# Reading a minibinder interface on a CdiI immunity protein

The target is a CdiI immunity protein domain-containing protein from Pseudomonadota, and the sequence here may be one domain of it. Its binding site spans helices and neighboring loops, where acidic side chains lie among hydrophobic ones.

The target sequence: MLLTTNIDIMLEGTLNQDFDYITGAETIDDAIDIYTKELTTQDRQALKKEVLAFLSNDDDIIKFEFKSRYVNYFSPEDGKGLLLRVLEGIEKAEQDK

The starting design, a minibinder of 63 residues: PSEAEIAAMTPEEVERLVVAVLESGVNRPPGIKRIFVAVRNDPELKAAFRAGLVEYRRRKRRQ

This is the structural model for those sequences.
Amino acid sequence: MLLTTNIDIMLEGTLNQDFDYITGAETIDDAIDIYTKELTTQDRQALKKEVLAFLSNDDDIIKFEFKSRYVNYFSPEDGKGLLLRVLEGIEKAEQDK
Amino acid sequence: PSEAEIAAMTPEEVERLVVAVLESGVNRPPGIKRIFVAVRNDPELKAAFRAGLVEYRRRKRRQ
């Protein structure tokens, strides 16, 4: 079973339909970068671990598991792409000091 | 307020706190995250968190 605590917090709590009001960003791409940059090193690392584990599954499993958790927030077809973009944001934030 | 203090709030108090953080314009992402972490496992408070987001969006549309 996948551990998704930090993914849940991110998608349900911040990167939802109100992301623009919460983050100030006009696009989800910018909101992702704001969110991942503002995480503590510890929270960013925990989120990264969860995202990598989620993405390590076959595409059908990724779609199913994303749908079961986040269908009210995002299309299941977009789930893998969204998580890949989040991983990109995490890695970018790790390079910034 | 602490996560424990937020978790002890009424739904009405959670809703107001969400709106207040958003209206302040300061530290929105960390503040909203802290509220959500405190309430995510309590369905009634989680719904109140959502209601606060909806209320803020309604207020902004009227401006």
């Amino acid at each position: 079973m996948l551990l998704t605590t930090n993914i849940d917090i991110m998608l349900e709590g911040t990167l939802n339909q109100d992301f623009d009001y919460i983050t100030g960003a006009e696009t989800i791409d910018d909101a992702i970068d704001i969110y991942t940059k503002e995480l503590t090193t510890q929270d960013r690392q925990a989120l990264k671990k969860e995202v990598l584990a989620f993405l390590s599954n076959d595409d059908d499993i990724i779609k199913f598991e994303f749908k079961s958790r986040y269908v009210n927030y995002f299309s299941p077809e977009d789930g893998k792409g969204l998580l890949l973009r989040v991983l990109e944001g995490i890695e970018k934030a790790e390079q910034d000091k | 307020p602490s996560e424990a203090e937020i978790a002890a709030m009424t739904p009405e108090e959670v809703e107001r706190l969400v709106v207040a953080v958003l209206e302040s314009g300061v530290n929105r992402p960390p503040g909203i995250k802290r509220i959500f972490v405190a309430v995510r496992n309590d369905p009634e408070l989680k719904a109140a968190f959502r209601a606060g987001l909806v209320e803020y969006r309604r207020r902004k549309r009227r401006q």

All structures and outcomes here are computed predictions, and experiments might show different effects on binding. Each variant makes one swap in the baseline, meaning the best design so far, and is compared with it.

## Helix 3 and the loop after it

What happens with F to H at position 36? In helix 3 of the binder, F36 rests against the target's I9, E12 and G13. The variant scores far below the baseline, and it cannot be placed on the target with confidence. Glycine has no side chain, so G13 probably leaves a shallow hollow that a nonpolar ring covers well. Histidine is also flat, but it is smaller and much more polar.

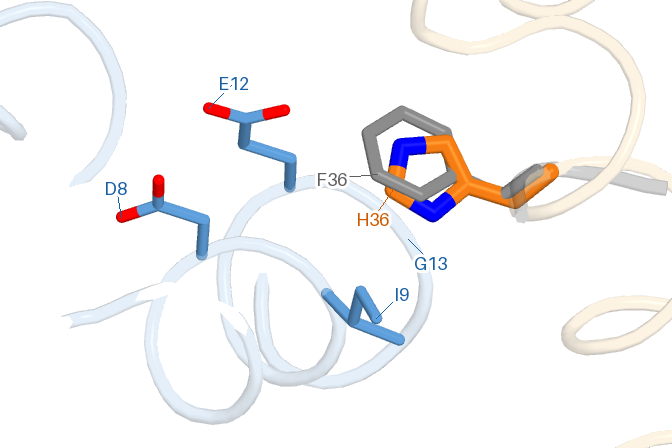
F to H at binder position 36, with the old side chain in gray, the new one in orange, and target residues D8, I9, E12 and G13 in blue. In every panel, a dashed line is a polar contact in that particular model; only those that persist from model to model count as bonds in the text.

How does K to N at position 33 fare? One turn earlier in the same helix, K33 lies against the target's I9 and forms a salt bridge with its D43. This variant is predicted to bind more weakly, and its position on the target is uncertain. Lysine offers a hydrocarbon stem for packing and a positive tip for pairing, and short, neutral asparagine likely replaces neither.

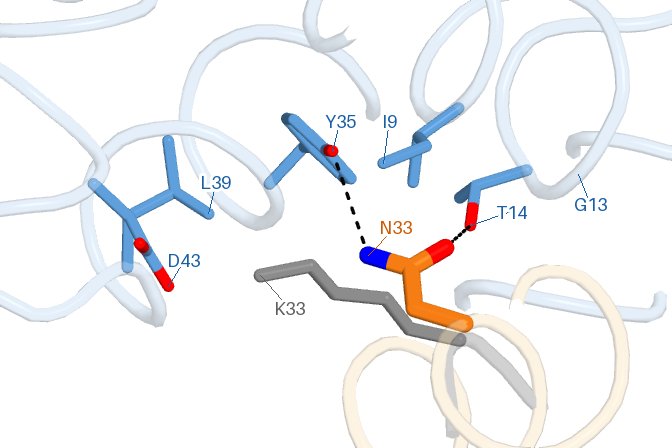
K to N at binder position 33, near target residues I9, Y35, L39 and D43.

What about R to N at position 40? R40 sits in the binder's loop after helix 3, pairing with the target's D8 and leaning on its I9. The swap is predicted to be harmful, and no reliable bound arrangement emerges. A reasonable inference is that asparagine lacks both the charge to attract D8 and the length to lie along I9.

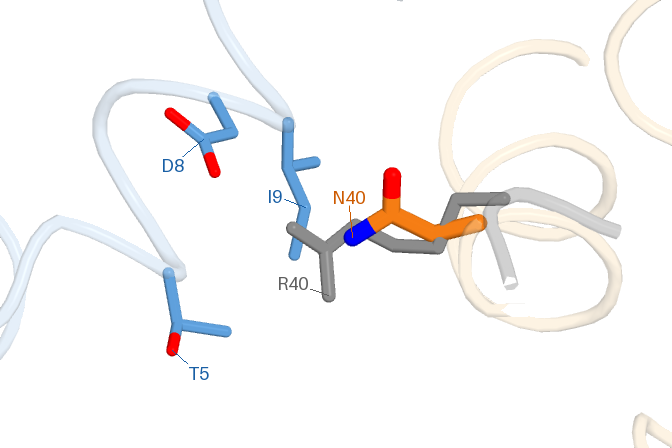
R to N at binder position 40, with target residues T5, D8 and I9.

Back in helix 3, what does K to D at position 33 do? The baseline's lysine contacts I9 and the acidic D43 of the target. Aspartate comes out behind in the prediction, with a placement too uncertain to read contacts from. It shortens the side chain and reverses its charge, so it probably gives up packing while bringing like charges together.

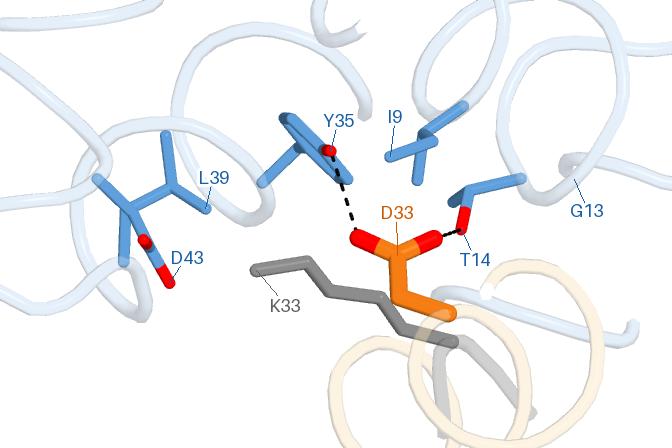
K to D at binder position 33, shown among target residues I9, Y35, L39 and D43.

And F to K at position 36? The phenylalanine covers the target's I9 and G13 and also touches the acidic E12. Lysine is expected to reduce affinity sharply, and the complex has no dependable geometry. Pairing with E12 is conceivable, but a flexible, charged chain seems a poor substitute for a broad nonpolar face. A nearby acid does not necessarily make a good home for a base.

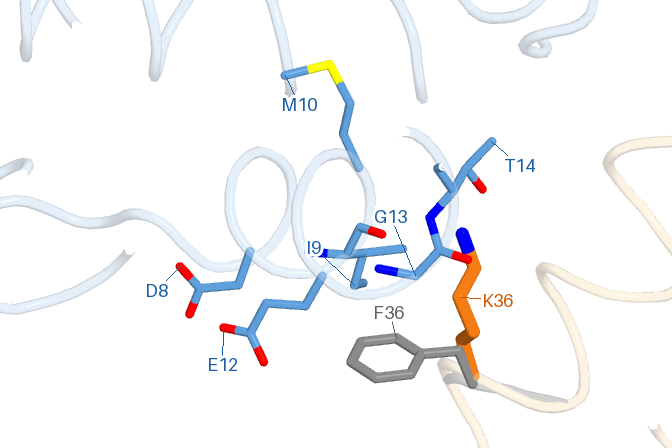
F to K at binder position 36, laid onto the baseline's pose beside target residues I9, E12 and G13.

## The far end of helix 4

What follows from R to E at position 61? R61 lies near the binder's C terminus and makes no lasting contact with the target. The variant scores far above the baseline and takes its place, so E61 is carried forward.

The glutamate only grazes the target's Y21, and the binder's R28 stops packing against the target's I22, so direct contacts do not explain the gain. Position 61 belongs to a run of arginines and lysines, and removing a positive charge there may ease repulsion within the helix.

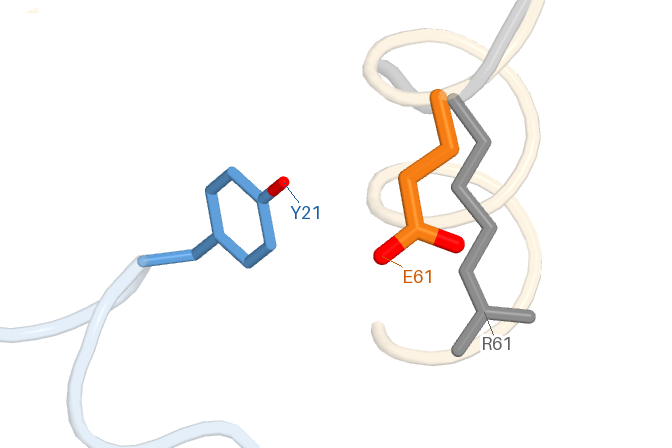
R to E at binder position 61, with the target's Y21.

## Around the target's I9 and Y35

Where does K to M at position 33 land? In the new baseline, the binder's K33 touches the target's I9, Y35 and L39 and keeps its salt bridge to D43. The variant scores below the baseline. Methionine still meets I9 and L39, but the Y35 contact and the salt bridge are gone. Asparagine, aspartate and methionine differ widely yet all lack a positive charge, which suggests that pairing with D43 matters.

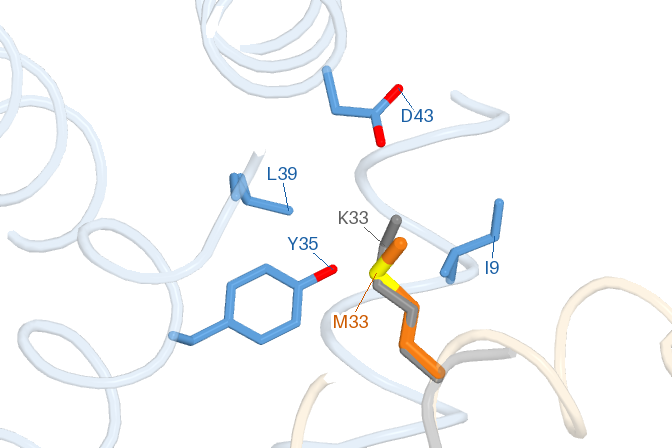
K to M at binder position 33, alongside target residues I9, Y35, L39 and D43.

What is the effect of R to E at position 40? This loop arginine still engages D8 and I9 on the target. The variant is predicted to bind far more weakly, and how it would dock is unclear. Glutamate puts a negative charge where a positive one faces D8, plausibly turning attraction into repulsion.

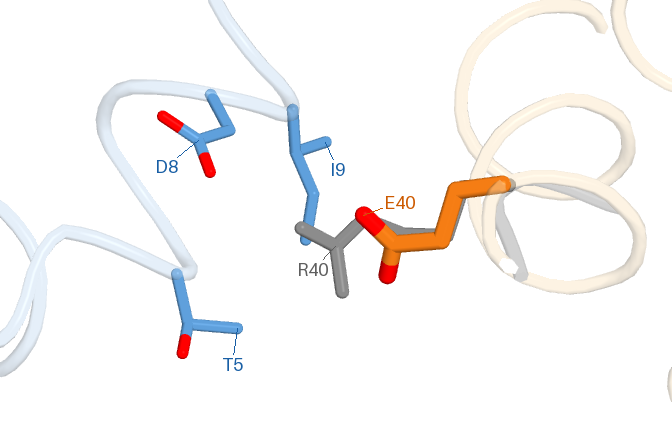
R to E at binder position 40, near target residues T5, D8 and I9.

How about P to V at position 29? Early in the binder's helix 3, P29 sits against the target's E38. This swap is predicted to be helpful, and V29 joins E61 in the baseline. Valine settles against the target's T23 and Y35. Its branched, nonpolar side chain probably fits the threonine methyl group and tyrosine ring better, although releasing proline's constraint on the backbone could also contribute.

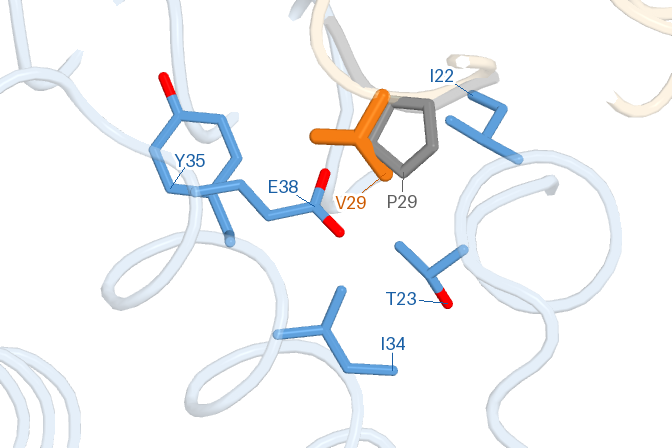
P to V at binder position 29, with target residues T23, Y35 and E38.

What comes of R to M at position 40? The binder's arginine supplies both a salt bridge to the target's D8 and packing against its I9. Methionine comes out far behind in the prediction, leaving no trustworthy picture of the complex. It can mimic arginine's long stem but has no charged end, so nonpolar contact alone appears insufficient here.

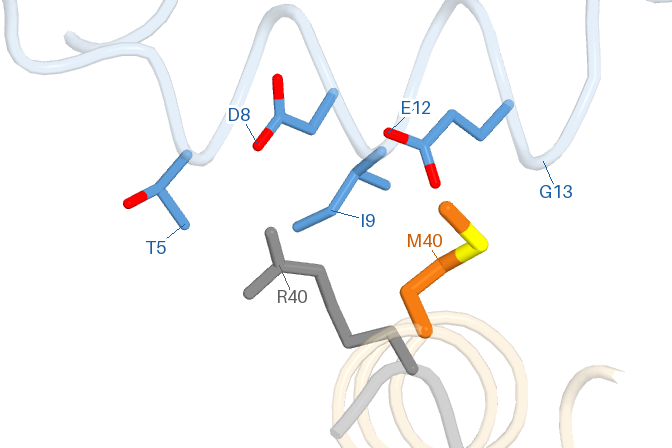
R to M at binder position 40, superimposed on the baseline's pose with target residues D8, I9 and E12.

## Helix 4 and the loop leading into it

How does the design respond to R to Y at position 57? From helix 4, R57 reaches into a target loop, where it hydrogen bonds to the backbone of Q17, forms salt bridges with D18 and D20, and lies against Y21. The swap is expected to reduce affinity greatly.

Tyrosine keeps only the Y21 contact. Elsewhere, the binder's L22, K33 and F49 lose their packing against the target's I22, Y35 and G13, respectively. Arginine's charged head likely anchors this acidic loop, and the wider losses suggest that the binder sits differently with a ring in its place.

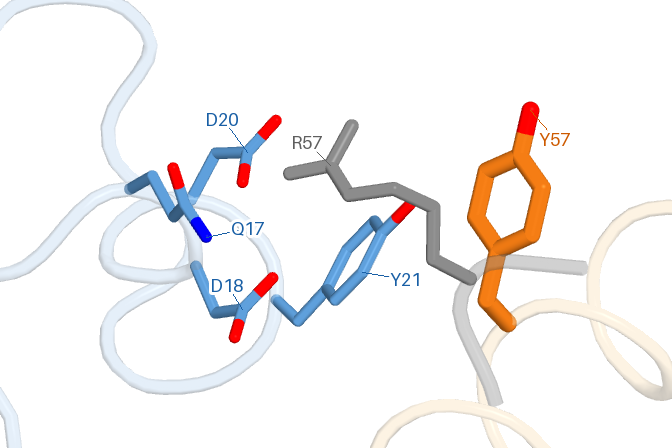
R to Y at binder position 57, beside target residues Q17, D18, D20 and Y21.

What does the same swap, R to Y, do at position 50? R50, also in helix 4, pairs with the target's D18 in the starting design, but in the current baseline it merely brushes the target's E12. The variant is predicted to bind more tightly, and Y50 is carried forward with V29 and E61.

The tyrosine hydrogen bonds to the backbone of E12 and rests against the target's Y73. It probably helps by replacing a loosely engaged side chain with one whose ring and hydroxyl both find partners. The value of a swap depends on what the old residue is already doing.

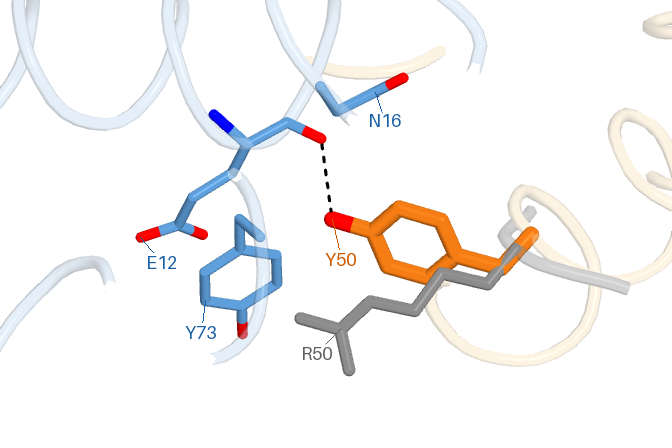
R to Y at binder position 50, with target residues E12, N16 and Y73.

What about R to I at position 40? In the loop before helix 4, R40 remains paired with the target's D8 and in contact with its I9. The variant scores far below the baseline, and its binding geometry is unresolved. Isoleucine might suit I9, but it offers nothing to D8. As with asparagine, glutamate and methionine, the missing positive charge is the simplest explanation.

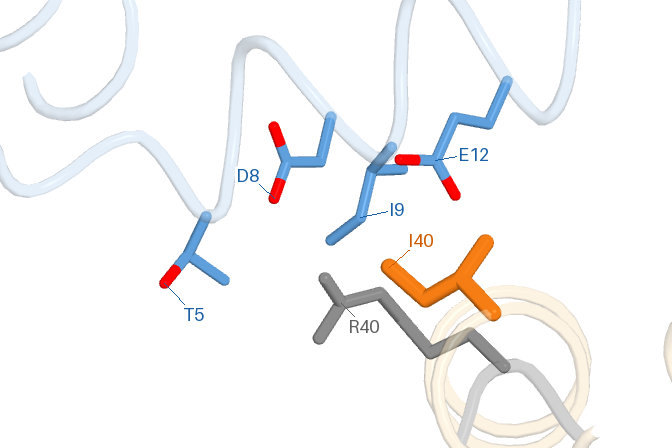
R to I at binder position 40, overlaid on the baseline's pose near target residues T5, D8, I9 and E12.

How does R to M at position 57 turn out? The binder's arginine ties together Q17, D18, D20 and Y21 of the target loop. The swap is predicted to be very harmful. Methionine touches D18 and Y21 without the salt bridges or the backbone hydrogen bond, and the binder's L53 loses contact with D18. Since a flexible chain and an aromatic ring both fall well short, arginine's polar interactions are probably what count.

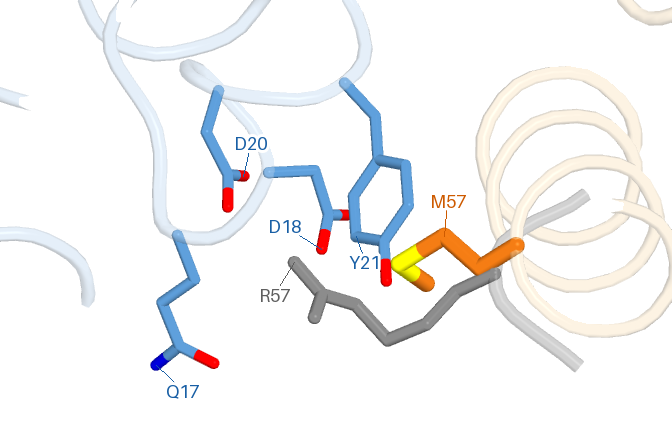
R to M at binder position 57, among target residues Q17, D18, D20 and Y21.

What happens with E to L at position 61? The baseline's glutamate makes only glancing contact with the target's Y21. The swap is predicted to be harmless, scoring about level with the baseline, which keeps E61. Leucine likewise just skims Y21, while the binder's Y50 gains a hydrogen bond to the target's Y73. Because an acidic and a nonpolar residue do about equally well, the earlier gain here likely comes from removing arginine.

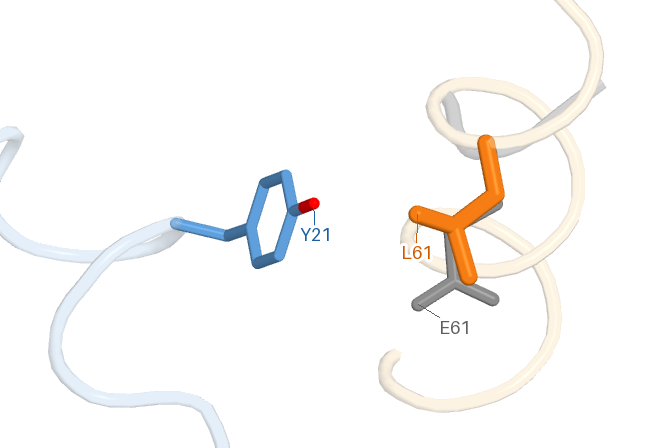
E to L at binder position 61, shown with the target's Y21.

And L to Y at position 53? Within the binder's helix 4, L53 nestles against the target's D18 and I22. The variant comes out far behind in the prediction. Tyrosine keeps those contacts and adds a hydrogen bond to the backbone of the target's G13, while the binder's K33 loses touch with the target's Y35. These changes hardly account for so large a drop. The bigger ring may crowd a space that leucine already fills.

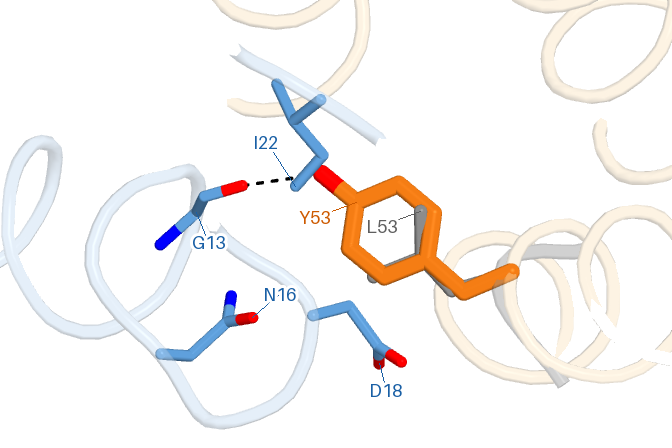
L to Y at binder position 53, with target residues G13, N16, D18 and I22.

## The interface as a whole

The best design combines P to V at position 29, R to Y at position 50 and R to E at position 61. It scores far above the starting design, and its interface is predicted with confidence.

Its sequence: PSEAEIAAMTPEEVERLVVAVLESGVNRVPGIKRIFVAVRNDPELKAAFYAGLVEYRRRKERQ

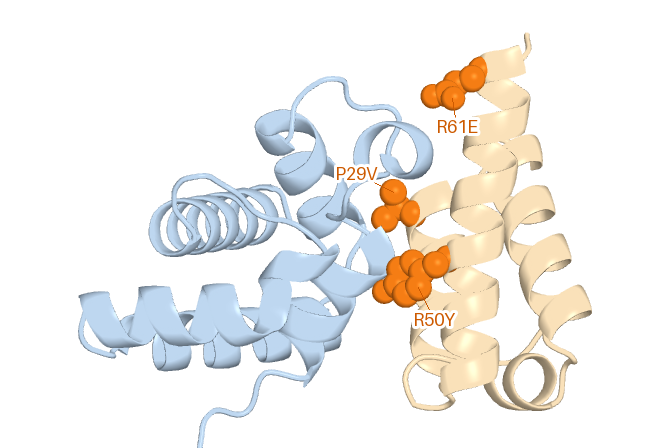
The final complex, with the target in pale blue, the binder in pale orange, and side chains that differ from the start as orange spheres.

The predictions favor long, positive side chains where they meet the target's acids directly: binder K33 with D43, R40 with D8, and R57 with D18 and D20. Each also packs against the target, and every neutral or acidic replacement tried at these positions is expected to reduce affinity.

Between those anchors, the predictions favor nonpolar side chains of fitting size: binder F36 over the target's I9 and G13, L53 against its I22, and V29 against its T23, Y35 and E38. Tyrosine suits position 50, where it reaches the target's E12 backbone and Y73. At position 61, which scarcely meets the target, glutamate and leucine do about equally well.

By the same predictions, a binder for this target should avoid histidine or lysine at position 36, a bulky tyrosine at 53, arginine at 61, and the loss of positive charge at 33, 40 or 57.